The target was a DUF305 domain-containing protein from Pseudomonadota.

Target sequence: MSDVNYMRAMIPHHSIAVLTSIQAHIRDPRVRELADDSIEAQVREIAQMKRLIAELEQNPPPQLHPTCLHGCALNQLNGLRSGT

Starting nanobody, numbered sequentially along the chain: QVQLQESGGGLVQAGGSLRLSCAASGSISSIYVDGWYRQAPGKEREFVAGILDDGTTHYADSVKGRFTISRDNAKNTVYLQMNSLKPEDTAVYYCAVIDLEKLLQRRSPLSAYVYWGQGTQVTVSS

Predicted complex (target, then binder):
């Protein structure tokens, strides 16, 4: 849940940055190259986050709910690790 | 190649409405982002609204609550519904598409993976 919520919050921020950055008026070609590299990296991160969200929703980890007291969530997480 | 054609611009009274369309043709990747931008005389082009391939929308603060972006995937067409128009909205409006597959195959330059329309004039009279 929190992993998916983190990525769902980050995707809009990356998307806005991409959408606004393609308009940047940059005169120095070195700065233009850095800006283009940053846009490419953010688009790749969006794609990666979308893939991870899909995977996690299909195979959700144990839920760490705010009302869940100590212990129950940690036992569920240990079940996801090797050696449990 | 992707080709974009904007339509729906024109002259409208302040407080009026217009609906812009951006029709895409040619090869379109399975992942893309659509955006609307505008450029008023003597000003730099600015972001107006965008929609992701999952339907998530984003708006510039100056247009929130007045403009709505939407997409018809069957027609490969993106729309910008503009309500409560102000003289300050007067500009040439451009649509843009980012080809995500091309971006992921190549690093630069930006012109290789961003496609722009020719623009449509919106004039809002007071």
């Amino acid at each position: 849940m929190s992993d998916v919520n983190y990525m769902r919050a980050m995707i809009p921020h990356h998307s806005i940055a991409v959408l606004t950055s393609i308009q940047a008026h940059i005169r120095d070609p070195r700065v233009r190259e850095l800006a283009d590299d940053s846009i490419e990296a953010q688009v790749r991160e969006i794609a990666q986050m979308k893939r991870l969200i899909a995977e996690l929703e299909q195979n959700p980890p144990p839920q760490l709910h705010p009302t869940c007291l100590h212990g129950c969530a940690l036992n569920q997480l240990n079940g996801l690790r090797s050696g449990t | 190649q992707v080709q974009l054609q904007e339509s729906g611009g024109g002259l409208v009274q302040a407080g009026g409405s217009l609906r812009l369309s951006c029709a895409a043709s040619g090869s379109i990747s399975s992942i893309y982002v659509d955006g609307w931008y505008r450029q008023a005389p003597g000003k730099e082009r600015e972001f107006v609204a965008g929609i992701l391939d999952d339907g998530t929308t984003h708006y510039a603060d100056s247009v929130k609550g007045r403009f709505t972006i939407s997409r018809d995937n069957a027609k490969n067409t993106v729309y910008l519904q503009m309500n409560s128009l102000k003289p300050e909205d007067t500009a040439v409006y451009y649509c843009a598409v980012i080809d995500l597959e091309k971006l992921l195959q190549r690093r630069s330059p930006l012109s290789a993976y961003v496609y722009w329309g020719q623009g449509t004039q919106v004039t809002v009279s007071s």

All structures and outcomes here came from computational prediction, not from measurement.

## Design 1: T56S

T56, in the binder's CDR2, had no consistent contact with the target. Replacing it with serine was predicted to be harmless, and the starting nanobody remained the baseline. S56 only grazed the target's P12, so the deleted methyl group probably had little to contribute.

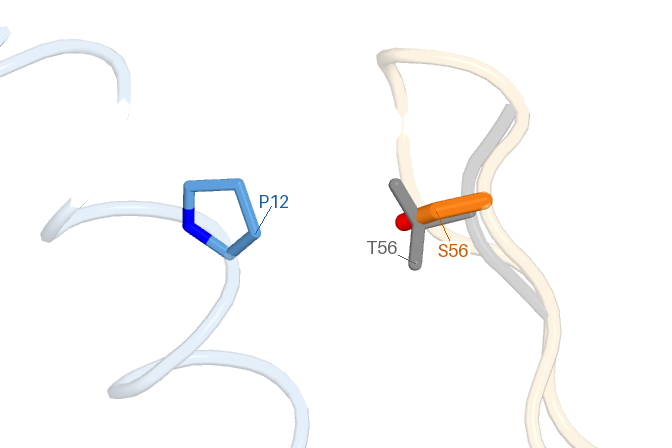
T56S near the target's P12, with the old binder laid onto the new pose; the old side chain is gray, the new one orange and target residues blue. Each close-up shows one of several predicted models, with close polar atoms joined by dashes; a bond that most other predictions lack is treated as absent in the text.

## Design 2: S108T

The binder's S108, in CDR3, brushed the target's E40. With threonine there, predicted affinity was about the same, and the baseline stood. T108 made no lasting contact, and the binder's L103 also lost its packing against E40. Neither contact appeared essential.

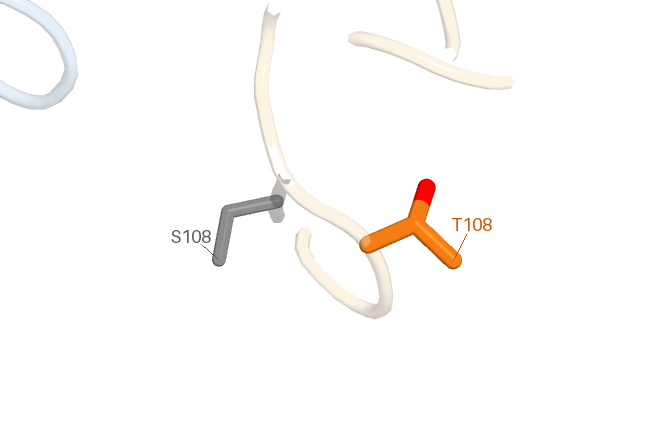
S108T, with the old binder laid onto the new pose and no target residue close enough to draw.

## Design 3: R106Q

R106, also in CDR3, lay just within reach of the target's E40. The glutamine design came out level in the prediction and was not adopted. Q106 lightly touched the target's R44 instead, suggesting that the positive charge had added little.

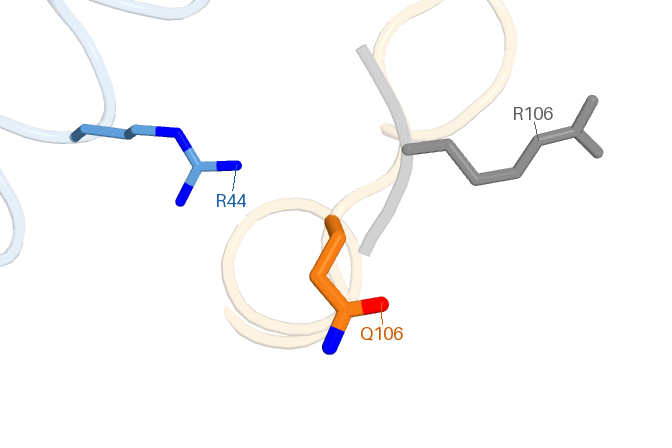
R106Q beside the target's R44.

## Design 4: D53E

In CDR2, D53 formed a salt bridge with the target's K50. Lengthening it to glutamate left predicted affinity essentially unchanged, and aspartate was retained. E53 made the same bridge, presumably because the flexible lysine could meet a carboxylate at either distance.

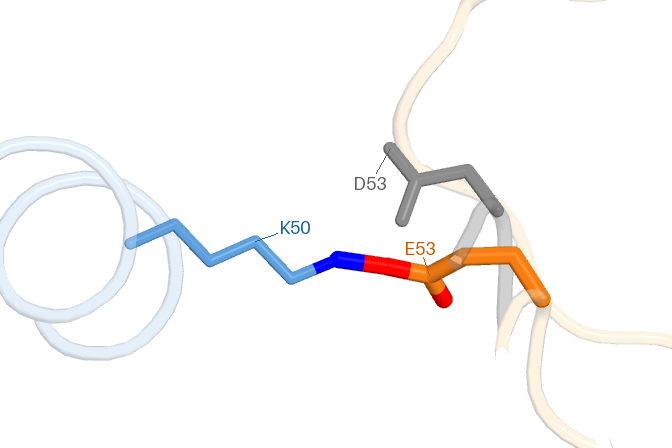
D53E with the target's K50.

## Design 5: R106E

This substitution reversed the charge of the binder's R106, which marginally touched the target's E40. It was predicted to be harmless, and the baseline did not change. E106 had no regular partner on the target. Tolerance of positive, neutral and negative side chains implied that the position mattered little here.

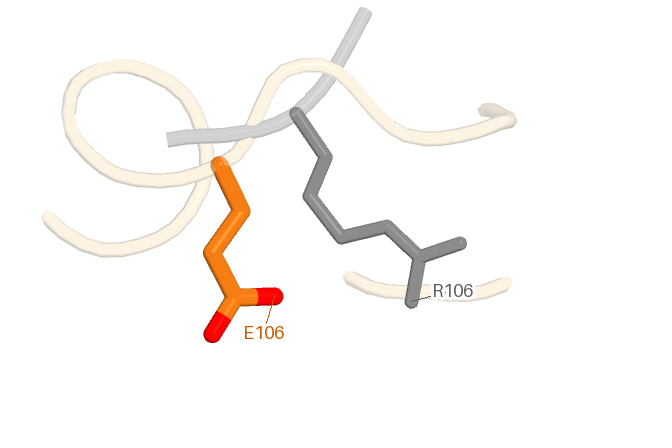
R106E, with no target residue close enough to draw.

## Design 6: L103Y

L103 in CDR3 rested against the target's E40 and V43. The tyrosine design was a better predicted binder and became the baseline.

Y103 kept both partners, and its broad ring may have covered this stretch of helix more fully. Elsewhere, the binder's I31 and T56 gained packing against the target's K50 and P12, respectively, and framework E44 formed a hydrogen bond to the target's H25. Some of the benefit may therefore have come from small adjustments across the interface.

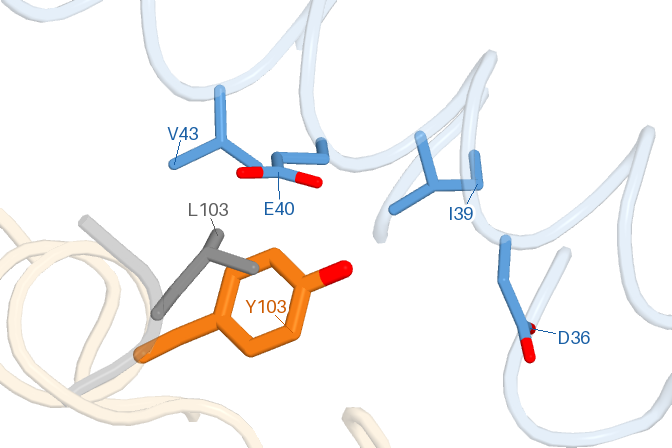
L103Y among the target's D36, I39, E40 and V43.

## Design 7: Y32R

The binder's Y32, in CDR1, did not consistently touch the target. With arginine in its place, the design came out behind in the prediction and was dropped. R32 made no regular contact either, so the contacts did not explain the result.

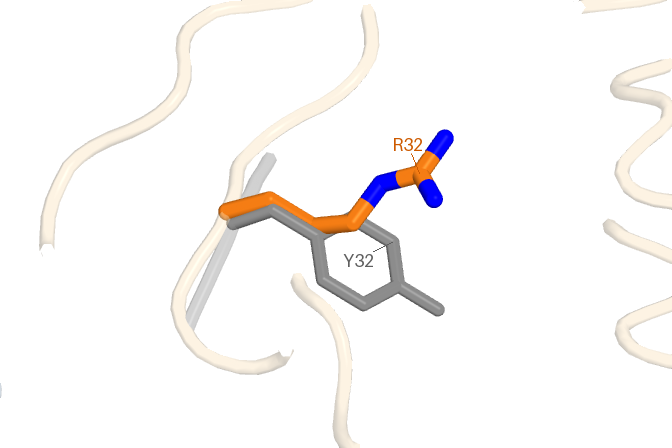
Y32R, with no target residue close enough to draw.

## Design 8: H58F

In the baseline, H58 of CDR2 lay against the target's I16. Phenylalanine gave a much higher predicted affinity, and this design became the new baseline.

F58 spread across the target's S15, I16 and L19. A nonpolar ring likely suited this largely hydrophobic patch better than histidine, whose nitrogens are costly to bury without hydrogen-bond partners. The binder's D54 also gained a salt bridge to the target's K50, and Y103 a hydrogen bond to the backbone of the target's E40, while I31 lost its packing against the target's A47 and K50.

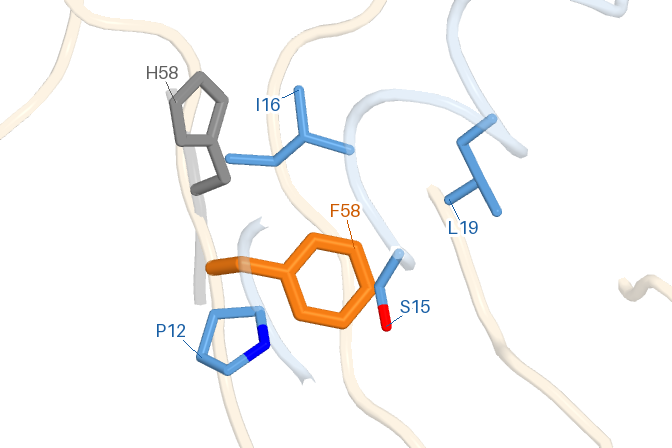
H58F against the target's P12, S15, I16 and L19.

## Design 9: Y103W

The binder's Y103 now lay against the target's E40 and V43 and hydrogen-bonded to the E40 backbone. Tryptophan made a far poorer predicted binder, so tyrosine stayed.

W103 kept the packing and even reached the target's I39, but the hydrogen bond disappeared, as did a salt bridge from the binder's R107 to E40. The bulkier ring probably fitted less comfortably, despite touching more of the target.

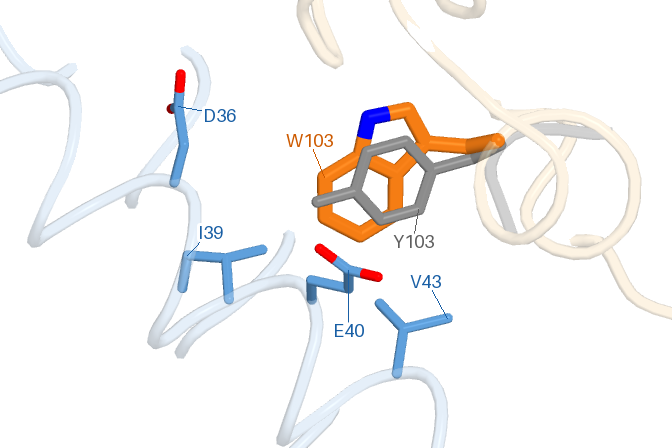
Y103W among the target's D36, I39, E40 and V43.

## Design 10: Y103T

The same tyrosine, with its hydrogen bond and its packing against the target's E40 and V43, was replaced by threonine. Predicted affinity was much lower, and the baseline held.

T103 merely skimmed E40 and no longer reached V43. The binder's R107 again lost its salt bridge, although L110 gained the target's I39. The series suggested a preferred size, with threonine too short, tryptophan too bulky, and leucine and tyrosine able to span the site.

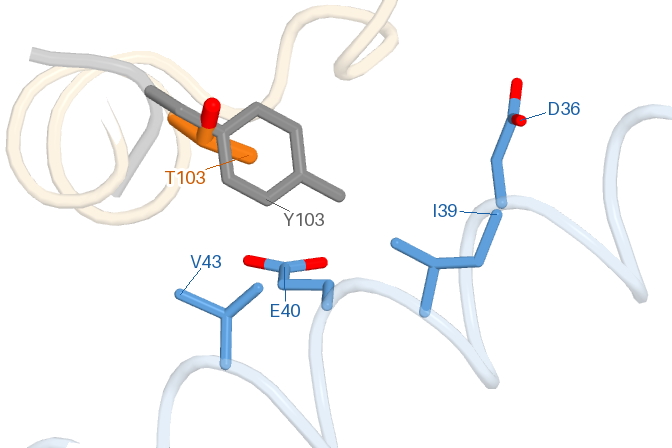
Y103T with the target's D36, I39, E40 and V43.

## Design 11: V33S, T57F and Y59F

V33 in CDR1 sat against the target's L19, while T57 and Y59 in CDR2 grazed the target's P12 and I16, respectively. The triple substitution came out far behind in the prediction and was discarded.

The nanobody settled in a different position. S33 only brushed the target's L19 and I22, F57 brushed I16 and L19, and F59 had no stable contact. The binder's I31 picked up the target's V43, I46 and A47, but framework Y37 and F47 both lost hold of L19, including the hydrogen bond from Y37 to its backbone. Uncovering L19 was a plausible cause, though no single substitution could be blamed.

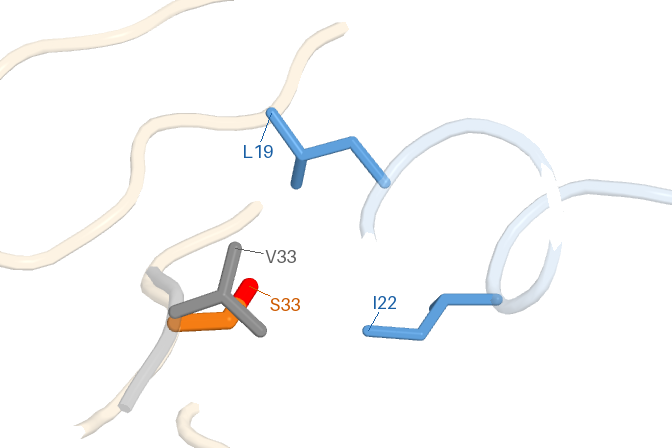
V33S near the target's L19 and I22, with the old binder laid onto the new pose.

## Design 12: R107F

R107 in CDR3 formed a salt bridge with the target's E40 but also lay near the target's positively charged R44. Phenylalanine was predicted to be neutral and was not carried forward.

F107 leaned against E40. New packing and relief from charge repulsion may have offset the lost bridge. This also suggested that losing the bridge did not by itself explain designs 9 and 10.

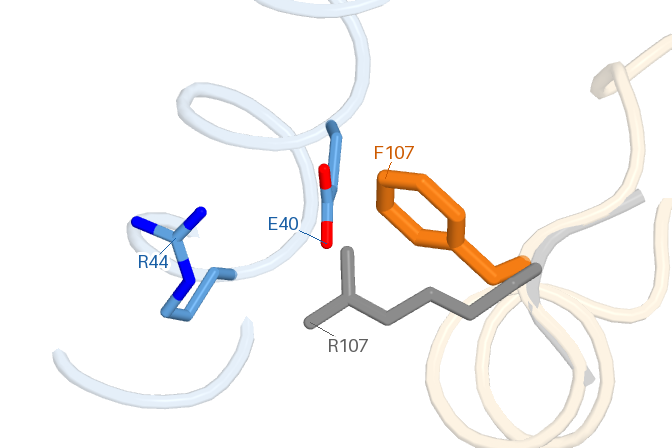
R107F beside the target's E40 and R44.

## Design 13: F58W

The binder's F58 covered the target's S15, I16 and L19. Enlarging it to tryptophan was predicted to be very harmful, and phenylalanine remained in the baseline.

W58 kept those partners and added the target's P12, while the binder's Y37 gained the target's I22. The contacts alone did not account for the decline. The indole may have been too large or, like histidine, may have put a polar nitrogen in a nonpolar setting.

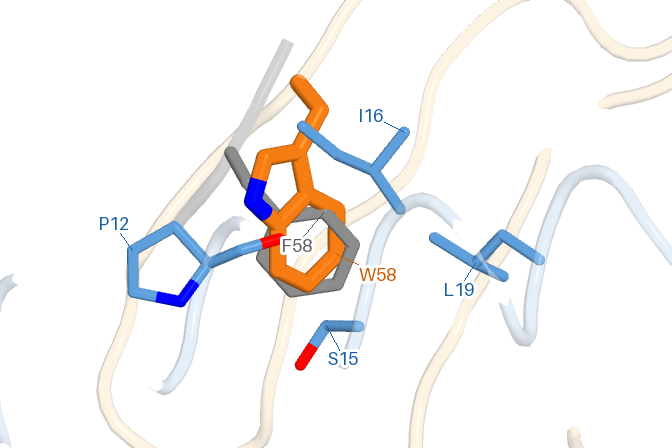
F58W against the target's P12, S15, I16 and L19.

## Design 14: G50P, F58L and Y59F

These substitutions all fell in CDR2, where G50 lightly touched the target's L19, F58 covered S15, I16 and L19, and Y59 grazed I16. The result was a much poorer predicted binder and was set aside.

The binding orientation changed. P50 met the target's Q23, L58 retained only L19, and F59 had no consistent partner. The binder's Y37 and F47 again lost L19, with Y37 hydrogen-bonding to Q23 instead, and I31 gained the target's V43 and A47. A rigid proline or the missing ring at 58 could have been responsible, as could Y59F, shared with design 11, but none was tested alone.

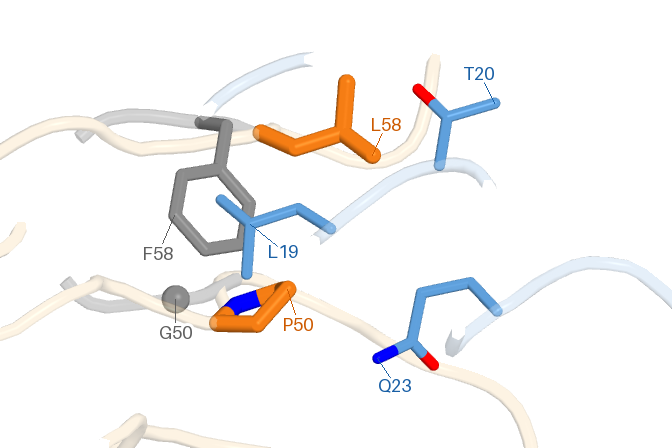
F58L and G50P near the target's L19, T20 and Q23, with the old binder laid onto the new pose.

## Design 15: L104S

L104 in CDR3 nestled against the target's V43 and R44. With serine, predicted affinity fell sharply, and the baseline was kept.

S104 still met R44 but not V43. The binder's I31 gained the target's A47, but Y37 lost its packing on the target's L19, and Y103 and R107 lost their polar links to the target's E40. These scattered losses suggested that a small polar residue here altered how the loop sat.

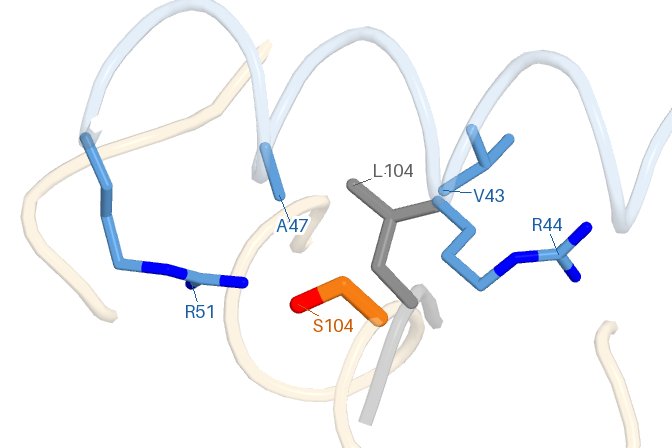
L104S near the target's V43, R44, A47 and R51, with the old binder laid onto the new pose.

## Design 16: L100I

L100, also in CDR3, contacted the target's V43. Its isomer isoleucine came out far behind in the prediction and was rejected.

I100 still touched V43, and the binder's F47 gained the target's I16. However, Y103 and R107 lost their polar links to the target's E40, and framework W116 parted from the target's I22. Isoleucine branches closer to the backbone, which may have disturbed the shape of the loop.

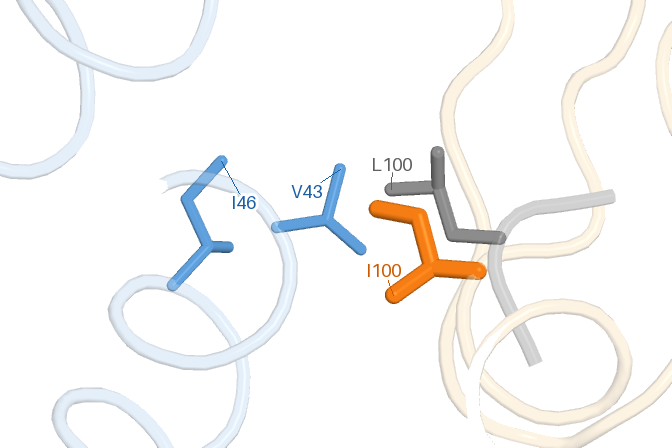
L100I beside the target's V43 and I46.

## Design 17: L110K

The binder's L110, in CDR3, lay against the target's I22. Lysine was predicted to be strongly harmful, so leucine stayed.

K110 found no lasting contact, probably because a charged side chain favors water over a hydrophobic partner. The binder's Y103 exchanged the target's V43 for I39 and lost its hydrogen bond, and the R107 salt bridge also broke.

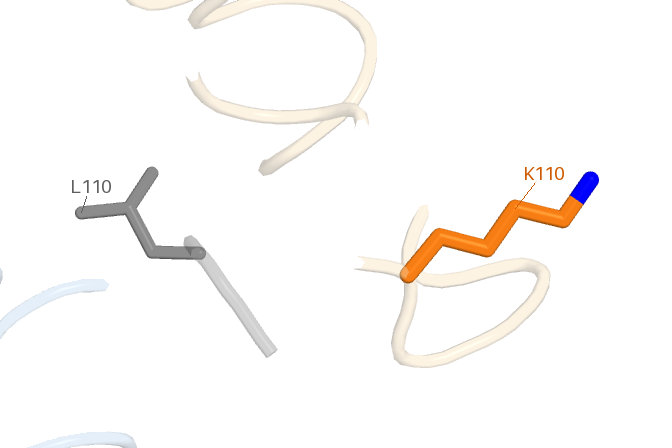
L110K, with the old binder laid onto the new pose and no target residue close enough to draw.

## Design 18: L52W, Y103L and L104P

L52 in CDR2 made only glancing contact with the target's I11, S15 and I46. In CDR3, Y103 held the target's E40 and V43, with a hydrogen bond to the E40 backbone, and L104 met V43 and R44. Together, the substitutions came out ahead in the prediction and formed the new baseline.

W52 hydrogen-bonded to S15 and fitted against S15 and I46. L103 kept the packing without the hydrogen bond, and P104 had no regular target contact. The binder's F47 moved from the target's T20 to I16, and D54 pressed against the target's K50 as D53 lost its bridge. The binder's R106 gained a salt bridge to the target's E33, while R107 lost its own to E40.

Tryptophan may have filled space that leucine left open, and proline may have stiffened CDR3 in a way serine could not. The gain could be assigned only to the combination.

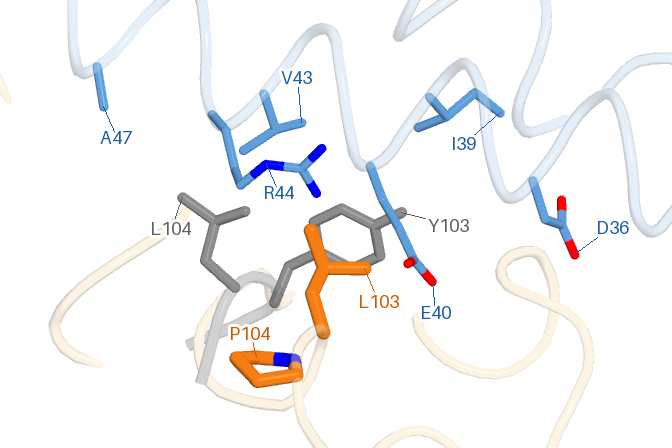
Y103L and L104P near the target's D36, I39, E40, V43, R44 and A47.

## Design 19: R106A

The binder's R106 now formed salt bridges with the target's E33, D37 and E40 and also lay along E40. Trimming it to alanine made no appreciable difference to predicted affinity, and the baseline was retained.

A106 had no consistent contact. The bridges may have repaid little more than the cost of ordering the arginine and stripping water from the charges.

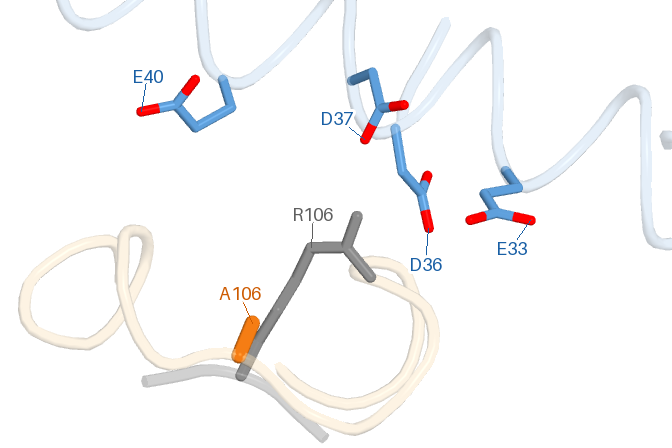
R106A with the target's E33, D36, D37 and E40.

## The resulting nanobody

Design 18 was the best overall, a far better predicted binder than the start, with a confidently modelled interface. It carried L52W, H58F and L104P, position 103 having returned to leucine.

Final sequence: QVQLQESGGGLVQAGGSLRLSCAASGSISSIYVDGWYRQAPGKEREFVAGIWDDGTTFYADSVKGRFTISRDNAKNTVYLQMNSLKPEDTAVYYCAVIDLEKLPQRRSPLSAYVYWGQGTQVTVSS

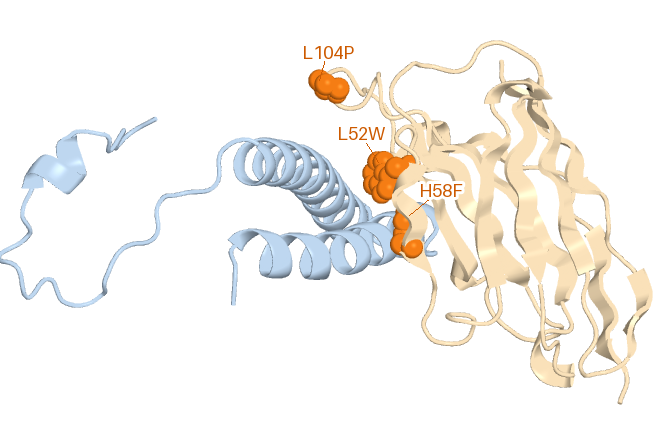
The final complex, with the target pale blue, the binder pale orange and side chains that differ from the start as orange spheres.

## What the target favored

The predictions favored close nonpolar coverage of the target's helices. The target's L19 was surrounded by the binder's V33, Y37, F47, F58 and I98, with Y37 also hydrogen-bonding to its backbone. Phenylalanine at 58 gave the clearest gain, outperforming both histidine and tryptophan. Nearby, W52 offered the target's S15 a hydrogen bond and I46 a broad ring, although its benefit was never isolated.

In CDR3, the predictions preferred leucine at 110 against the target's I22, leucine over isoleucine at 100, and tyrosine or leucine at 103 across the target's E40 and V43. Position 104 accepted leucine or, with accompanying substitutions, proline. Salt bridges from 106 and 107 appeared dispensable, and either acidic residue served at 53.

The predictions argued against small polar residues at 103 or 104, lysine at 110, arginine at 32, tryptophan at 58 or 103, and combinations that pulled the framework away from the target's L19. A well-matched side-chain shape appeared to matter more than additional contacts.